Client: What surface does this antibody Fv cover on its target, a DUF721 domain-containing protein from the unclassified Parcubacteria group?

Target: MAWIDINKILKSVKSRPQIKDKLKEQIIKKYLQKKRGIRDIVFRKGTLKIKVESTGLFQELFLNKENFRKEINDYLKEDTVEEVVLKRG

Starting design: VH: QVQLVQSGGGVVQPRRSLRLSCAASGFSFSFFAMHWVRQAPGKGLEWVAVIGGITGEKYYADSVKGRFTVSRDNSKNTLYLQMNSLRAEDTSVYYCARLNYVRIGRRRSSGMFDTWGQGTLVTVSS VL: QPVLTQPPSASGSPGQRVTISCSGSSSNIGSNDVNWYQQLPGTAPKLLIYSNNQRPSGVPDRFSGSKSGTSASLAISGLQSEDEAVYYCAAADSSLSYAWVFGGGTKLTVL

Computed backbone of the complex, before any changes:
Amino acid sequence: MAWIDINKILKSVKSRPQIKDKLKEQIIKKYLQKKRGIRDIVFRKGTLKIKVESTGLFQELFLNKENFRKEINDYLKEDTVEEVVLKRG
Amino acid sequence: QVQLVQSGGGVVQPRRSLRLSCAASGFSFSFFAMHWVRQAPGKGLEWVAVIGGITGEKYYADSVKGRFTVSRDNSKNTLYLQMNSLRAEDTSVYYCARLNYVRIGRRRSSGMFDTWGQGTLVTVSS
Amino acid sequence: QPVLTQPPSASGSPGQRVTISCSGSSSNIGSNDVNWYQQLPGTAPKLLIYSNNQRPSGVPDRFSGSKSGTSASLAISGLQSEDEAVYYCAAADSSLSYAWVFGGGTKLTVL
């Protein structure tokens, strides 16, 4: 189960905030890569930016953006993502 | 429109098994935690199980732990409940429900079951 | 046994106001927001109130909710015959991983 190892690494790293953001971005990318229609995942300073390939998925995620944020933070086991920014691309 | 359509109920003898299905449409199923809630005849609602959307983590009420398994097939937009070793007290209408969240503060959100299936009756009788 | 305590029944005449109480504990209502669900006979539950006092689109403003400490209340003003239903309170429970708890339900009769 790869997700257990990644979370263990995050808790053991006492490093600069920029390095922690890149590690969290990698965790988020790994789990969102299998979700159809989501690309260009970037996480920095509490903001998760993603591109959404279709208008239909964009509208649905926009209407349910808080659910999306909550589900990601539950996976991270901490309340790290403060904002989700959706781009149509 | 968001919709949950259930199937798979029936009358079975004790210690037998059933599998319930809940087909989702109108939303990106894989992003949502999905729950099972049951209601014994003439009684109230009882939470049964959850499977996470992103996490895929599963949790169960003590009354069903070890006997029931929740699962999902995101390619089919379908939630399942496998019910093994059924007992008379499992007789209920079983509902699937979508858990959604709204933001109510800077870092705080509030959950709600905003969409329910129509319910599926399971009767366990000898 | 339901984890949240509600009166088993309530009644009122058309046009009147009725309140339905819901009592819980520090791990559920005390720490988490309260939802209310309406269940008409023979139908699935429907979200009526979320986040203690918020109404989803389509729910009339004569339904209102409140929370204080480990207790919550649903108020229905201007009672109508279609309000005859069973009402459930619900909350997440922080002592239970990802679990939700429900009240036992209150059957509202419109006289």

Consultant: It covers a mostly helical face and nearby loops, mixing charged, polar and hydrophobic side chains. All structures and outcomes here are computed predictions, with no binding measurements behind them. Numbering is sequential along each chain, without an antibody scheme. Each step is compared with the parent sequence, the best design so far.

Client: Heavy-chain Asn100, in CDR-H3, hydrogen-bonds to target Asn64. After Asn100Asp, does the antibody bind more or less avidly?

Consultant: Far less avidly, the prediction says, so Asn stays. No reliable pose emerges, but a negative charge may be unwelcome near this acid-rich helix.

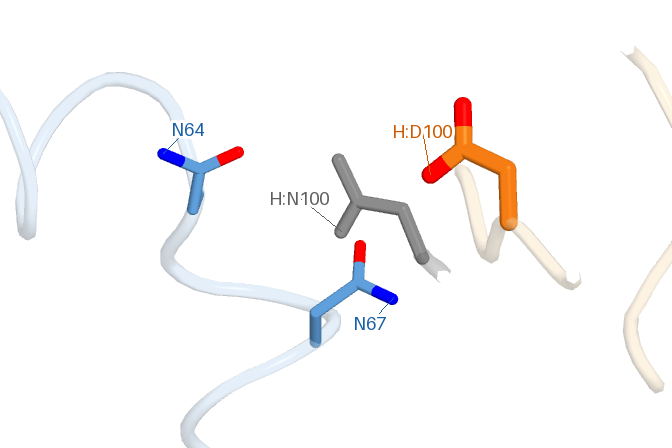
Heavy-chain Asn100Asp by target Asn64 and Asn67, with the old side chain gray, the new orange and target residues blue. Throughout, dashed lines are the polar contacts of just the one model drawn; the description keeps to bonds found in a majority of the models.

Client: In CDR-H2, heavy-chain Gly52 has no lasting contact, and Gly53 grazes target Lys35 and Glu71. In which direction do Gly52Arg and Gly53Met together push binding?

Consultant: Upward, as modelled, and both enter the parent sequence. The arginine forms salt bridges with target Glu71 and Asp74, while the methionine rests against target Asn67 and Glu71. Charge pairing and added packing may both help; this step cannot separate them.

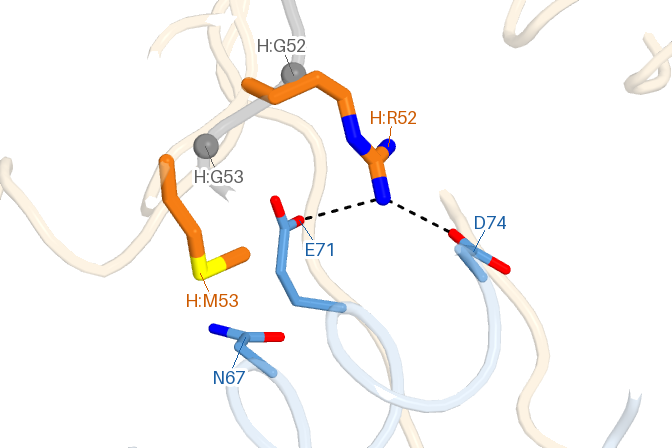
Heavy-chain Gly52Arg and Gly53Met with target Asn67, Glu71 and Asp74.

Client: Heavy-chain Ile54, in CDR-H2, lies against target Tyr31, Leu32, Phe68 and Glu71. Is Ile54Phe favourable for binding?

Consultant: It is predicted to be neutral, so Ile stays. The ring keeps those partners except Leu32, suggesting that extra bulk adds nothing useful.

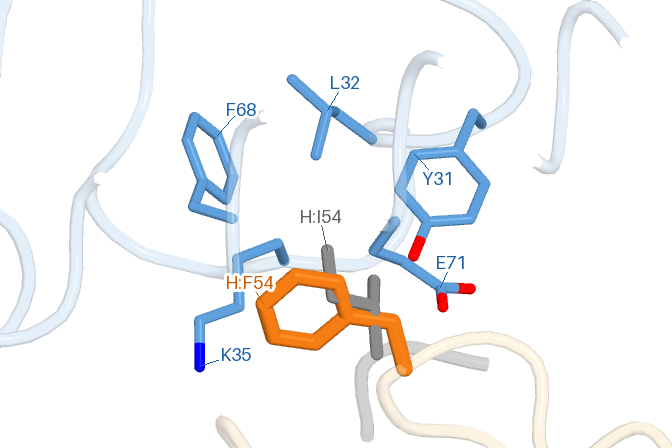
Heavy-chain Ile54Phe with target Tyr31, Leu32, Phe68 and Glu71.

Client: In CDR-H3, heavy-chain Arg103 touches target Glu66, sits near Arg69, bonds to Glu82's backbone and pairs with Glu83. Heavy-chain Ser109 hydrogen-bonds to target Glu66 and Arg69 and touches Lys70. Is Arg103Trp with Ser109Lys beneficial, detrimental or neutral?

Consultant: Strongly detrimental in the prediction, and both are dropped. The antibody cannot be placed with confidence. Losing a salt bridge could be responsible, as could putting lysine beside target Arg69 and Lys70.

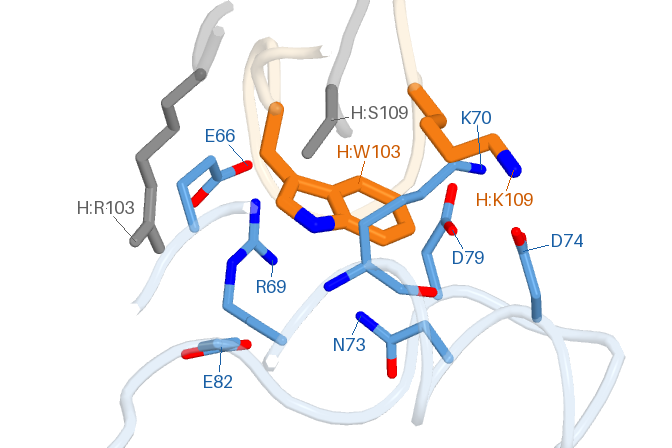
Heavy-chain Arg103Trp and Ser109Lys, laid onto the earlier pose, near target Glu66, Arg69, Lys70 and Glu82.

Client: Heavy-chain Arg106, in CDR-H3, makes a salt bridge with target Glu82. Tell me whether Arg106Asn affects binding.

Consultant: It isn't predicted to, and Arg stays. Asparagine holds no steady contact, but heavy-chain Arg107 also pairs with target Glu82, perhaps covering the loss.

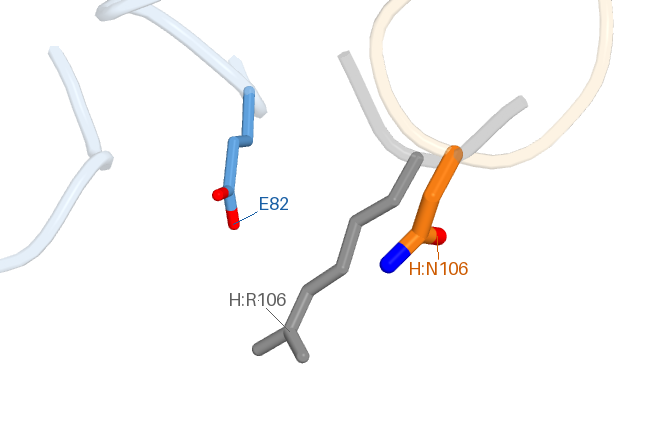
Heavy-chain Arg106Asn with target Glu82.

Client: Heavy-chain Ser30, in CDR-H1, only brushes target Glu60. What does Ser30Ala do to affinity?

Consultant: It leaves predicted affinity about the same and is not kept. Alanine has no regular partner, so the hydroxyl probably contributes little.

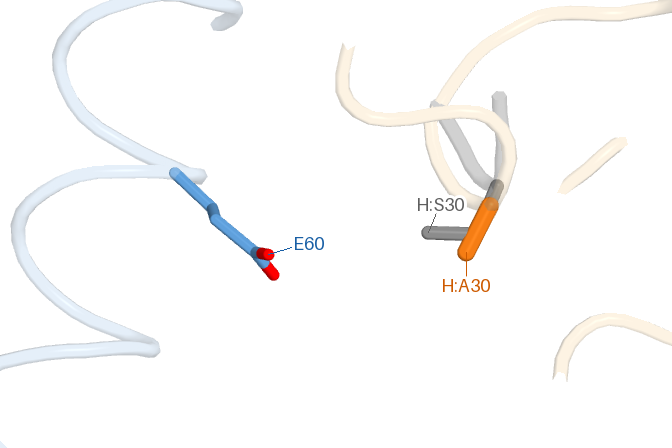
Heavy-chain Ser30Ala with target Glu60.

Client: Back at heavy-chain Arg106 and its salt bridge to target Glu82, does Arg106His make binding more or less avid?

Consultant: Apparently neither, as computed, so Arg remains. Histidine touches and hydrogen-bonds to that glutamate. Together with the asparagine result, this suggests the salt bridge is dispensable.

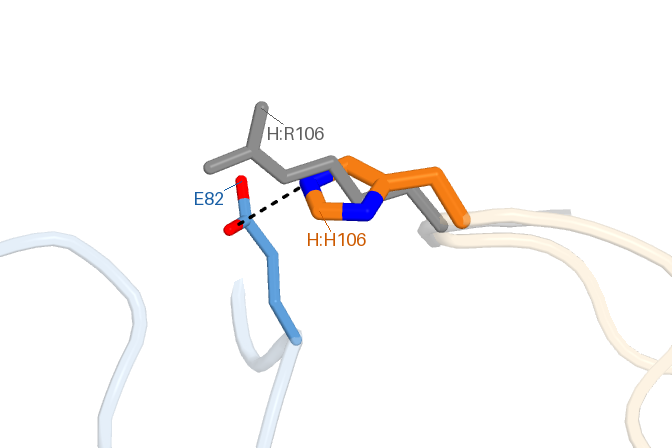
Heavy-chain Arg106His with target Glu82.

Client: Light-chain Tyr98, in CDR-L3, leans on target Asp74 and hydrogen-bonds to its backbone. Which way does Tyr98Thr push binding?

Consultant: Nowhere; predicted binding stays put, as does the parent sequence. The shorter threonine loses those contacts, which therefore seem peripheral.

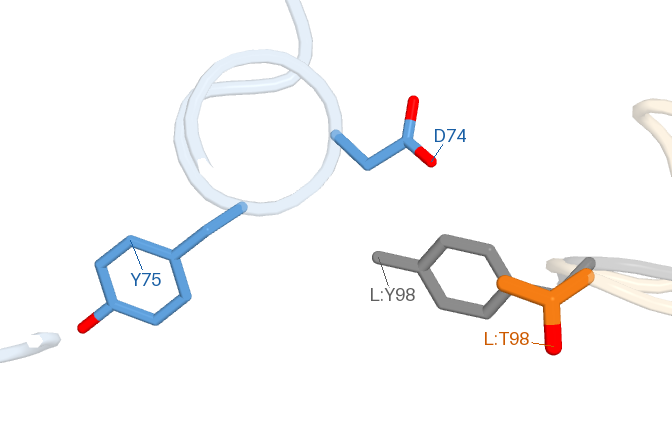
Light-chain Tyr98Thr with target Asp74 and Tyr75.

Client: Heavy-chain Phe32, in CDR-H1, rests on target Asn67. Could you say whether Phe32His is favourable?

Consultant: Yes, it is predicted to be favourable and is carried forward. Histidine hydrogen-bonds to target Asn67, and a polar ring plausibly suits that amide better. Heavy-chain Arg106 and Arg108 also gain backbone hydrogen bonds to target Arg69.

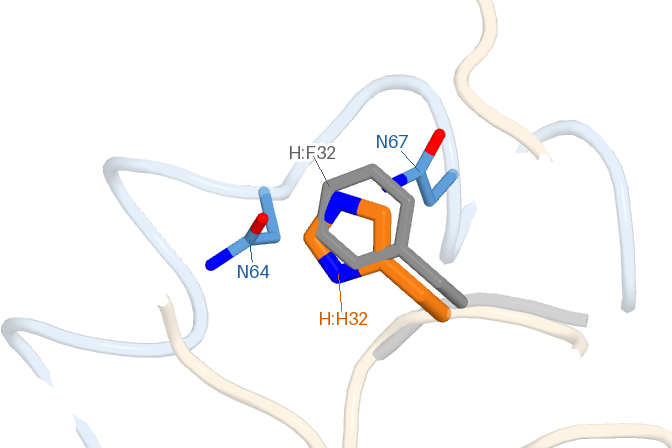
Heavy-chain Phe32His with target Asn64 and Asn67.

Client: Heavy-chain Thr55, in CDR-H2, touches target Tyr31. Choose one label for Thr55Leu: beneficial, detrimental or neutral.

Consultant: Beneficial, by prediction, so it joins the parent sequence. Leucine meets the same tyrosine, and its larger nonpolar surface may suit the ring better. Contacts also shift elsewhere, leaving the cause uncertain.

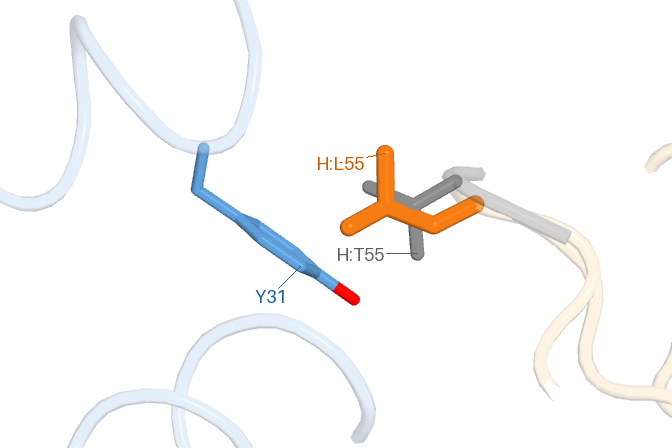
Heavy-chain Thr55Leu with target Tyr31.

Client: Heavy-chain Ile54 now contacts target Tyr31, Leu32, Phe68 and Glu71, with a backbone hydrogen bond to the last. Does Ile54Phe affect binding in this parent sequence?

Consultant: It seems to: predicted binding weakens, and Ile stays. The ring reaches target Lys35 but leaves Glu71, while heavy-chain Met53 loses its packing on target Phe68 and its backbone bond to Glu71. Since the same edit is neutral earlier, the new leucine next door may leave less room for a ring.

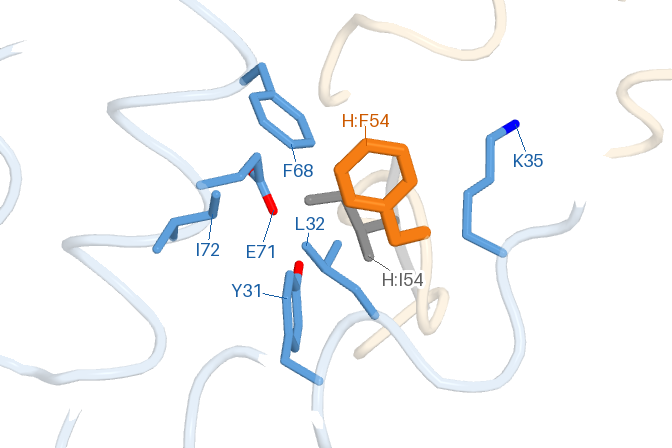
Heavy-chain Ile54Phe with target Tyr31, Leu32, Lys35, Phe68 and Glu71.

Client: Heavy-chain Val102, in CDR-H3, scarcely meets target Glu66. Tell me what Val102Thr does to affinity.

Consultant: It leaves computed affinity essentially unchanged, so Val stays. The similarly shaped threonine also just skims that glutamate, probably too lightly for its hydroxyl to matter.

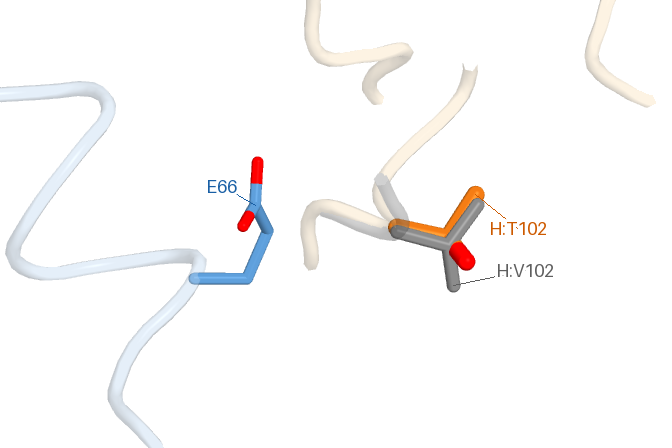
Heavy-chain Val102Thr with target Glu66.

Client: Heavy-chain Glu57, in CDR-H2, sits near the like charge of target Glu71. After Glu57Arg, is binding more or less avid?

Consultant: Neither, in the prediction, and Glu stays. Arginine removes the repulsion but merely grazes target Tyr75. Heavy-chain Met53 and Ile54 lose backbone bonds to target Glu71, possibly offsetting any benefit.

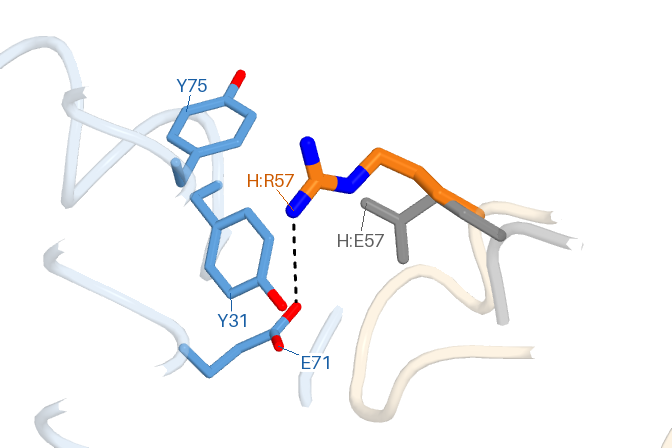
Heavy-chain Glu57Arg with target Tyr31, Glu71 and Tyr75.

Client: Heavy-chain Ile54 still meets target Tyr31, Leu32, Phe68 and Glu71. Heavy-chain Tyr101, in CDR-H3, lies along target Glu66, Asn67 and Lys70, its backbone bonding to Asn67. Where do Ile54Leu and Tyr101Lys together push binding?

Consultant: Sharply downward, as modelled, so neither is kept. There is no trustworthy pose to inspect. Replacing a ring with a positive charge beside target Lys70 is a plausible cause, but the leucine may contribute.

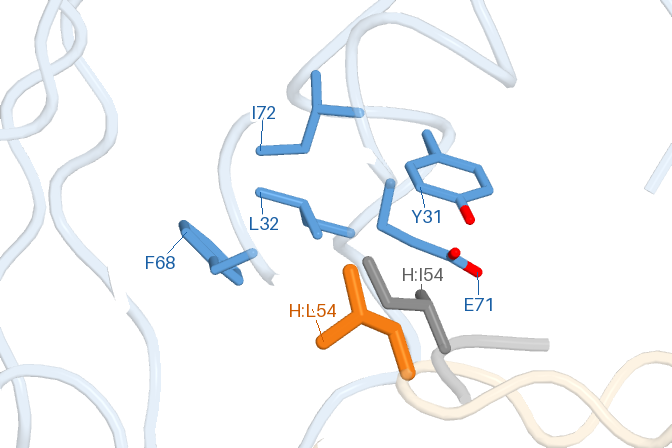
Heavy-chain Ile54Leu with target Tyr31, Leu32, Phe68 and Glu71.

Client: Light-chain Asp33, in CDR-L1, has no consistent target contact. Is Asp33Gly a favourable change?

Consultant: Neither favourable nor harmful, by prediction, and Asp stays. Glycine also lacks a partner, so the position is probably too remote to matter much.

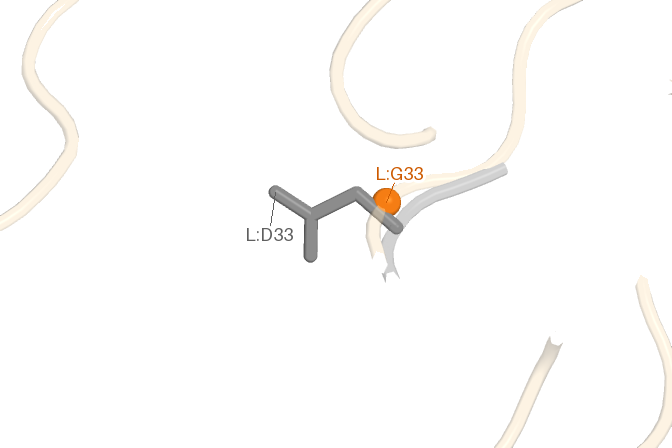
Light-chain Asp33Gly, with no target residue close enough to draw.

Client: Heavy-chain Arg107, in CDR-H3, pairs with target Glu82, and its backbone bonds to target Arg69. Would you label Arg107Lys beneficial, detrimental or neutral?

Consultant: Neutral, as computed, so Arg remains. Lysine preserves these interactions, suggesting that either long, positive side chain serves.

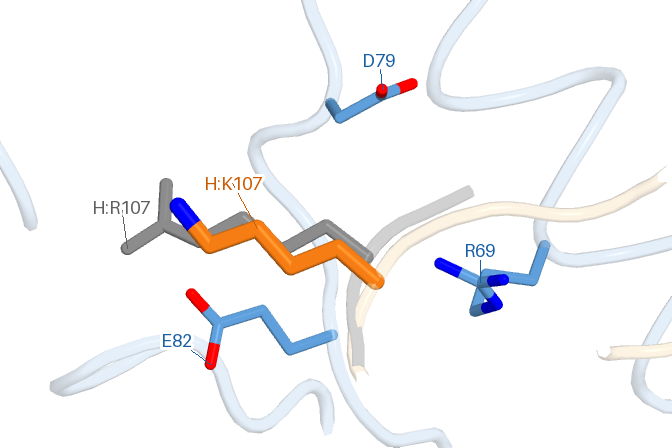
Heavy-chain Arg107Lys with target Arg69, Asp79 and Glu82.

Client: Heavy-chain Ala33, in CDR-H1, hardly reaches target Glu71. Tell me whether Ala33Asn affects binding.

Consultant: It seems to: predicted binding improves, and the edit is kept. Asparagine hydrogen-bonds to target Glu71, probably helping by offering a donor that a methyl group lacks. Among other shifts, heavy-chain Leu55 gains contact with target Tyr75, and heavy-chain Ser28 bonds to target Asn64.

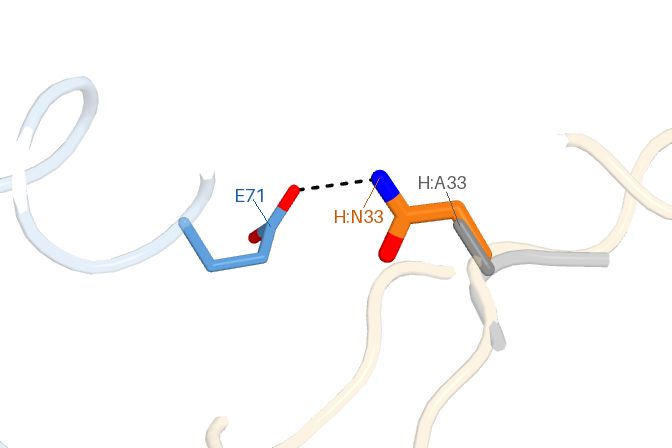
Heavy-chain Ala33Asn with target Glu71.

Client: Heavy-chain Arg52, in CDR-H2, forms salt bridges with target Glu71 and Asp74. What does Arg52Trp do to affinity?

Consultant: It lowers predicted affinity, so Arg stays. Tryptophan lies against target Glu71, Asp74 and Tyr75, but the salt bridges vanish, as does the hydrogen bond from heavy-chain Asn33. Packing seems a poor substitute for polar pairing at this acidic patch.

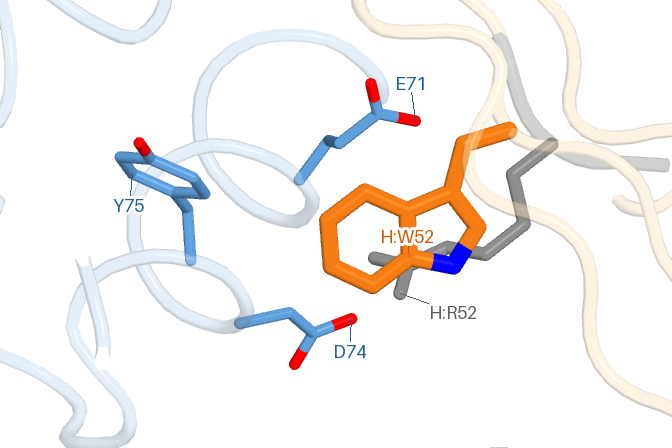
Heavy-chain Arg52Trp with target Glu71, Asp74 and Tyr75.

Client: Which design is best overall?

Consultant: The one carrying heavy-chain Phe32His, Ala33Asn, Gly52Arg, Gly53Met and Thr55Leu. It is predicted to bind far better than the start, with a confidently modelled interface.

Final design: VH: QVQLVQSGGGVVQPRRSLRLSCAASGFSFSFHNMHWVRQAPGKGLEWVAVIRMILGEKYYADSVKGRFTVSRDNSKNTLYLQMNSLRAEDTSVYYCARLNYVRIGRRRSSGMFDTWGQGTLVTVSS VL: QPVLTQPPSASGSPGQRVTISCSGSSSNIGSNDVNWYQQLPGTAPKLLIYSNNQRPSGVPDRFSGSKSGTSASLAISGLQSEDEAVYYCAAADSSLSYAWVFGGGTKLTVL

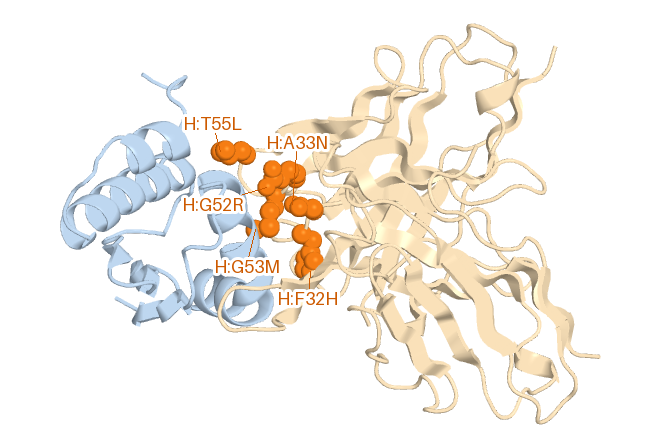
The whole final complex, with the target pale blue, the binder pale orange and side chains that differ from the start as orange spheres.

Client: What does this target want from a binder?

Consultant: The predictions favor an interface carried by the heavy chain. Along the helix, they favor hydrogen-bonding side chains at heavy-chain His32 and Asn100 for target Asn67, a donor at heavy-chain Asn33 for target Glu71, and positive heavy-chain Arg52 for target Glu71 and Asp74. Nonpolar, nonaromatic heavy-chain Met53, Ile54 and Leu55 cover target Phe68, Tyr31 and Tyr75. Heavy-chain Phe31 also packs broadly, though no edit probes it.

In CDR-H3, they favor retaining aromatic heavy-chain Tyr101, positive Arg103 and small, polar Ser109, although the evidence comes from paired edits. Heavy-chain positions 106 and 107 tolerate the substitutions tried, each leaving a positive charge near target Glu82.

They argue against an acid at heavy-chain position 100, bulky rings at 52 and 54 and, more tentatively, lysine beside target Lys70. Edits at the fringe, including those in the light chain, make little predicted difference.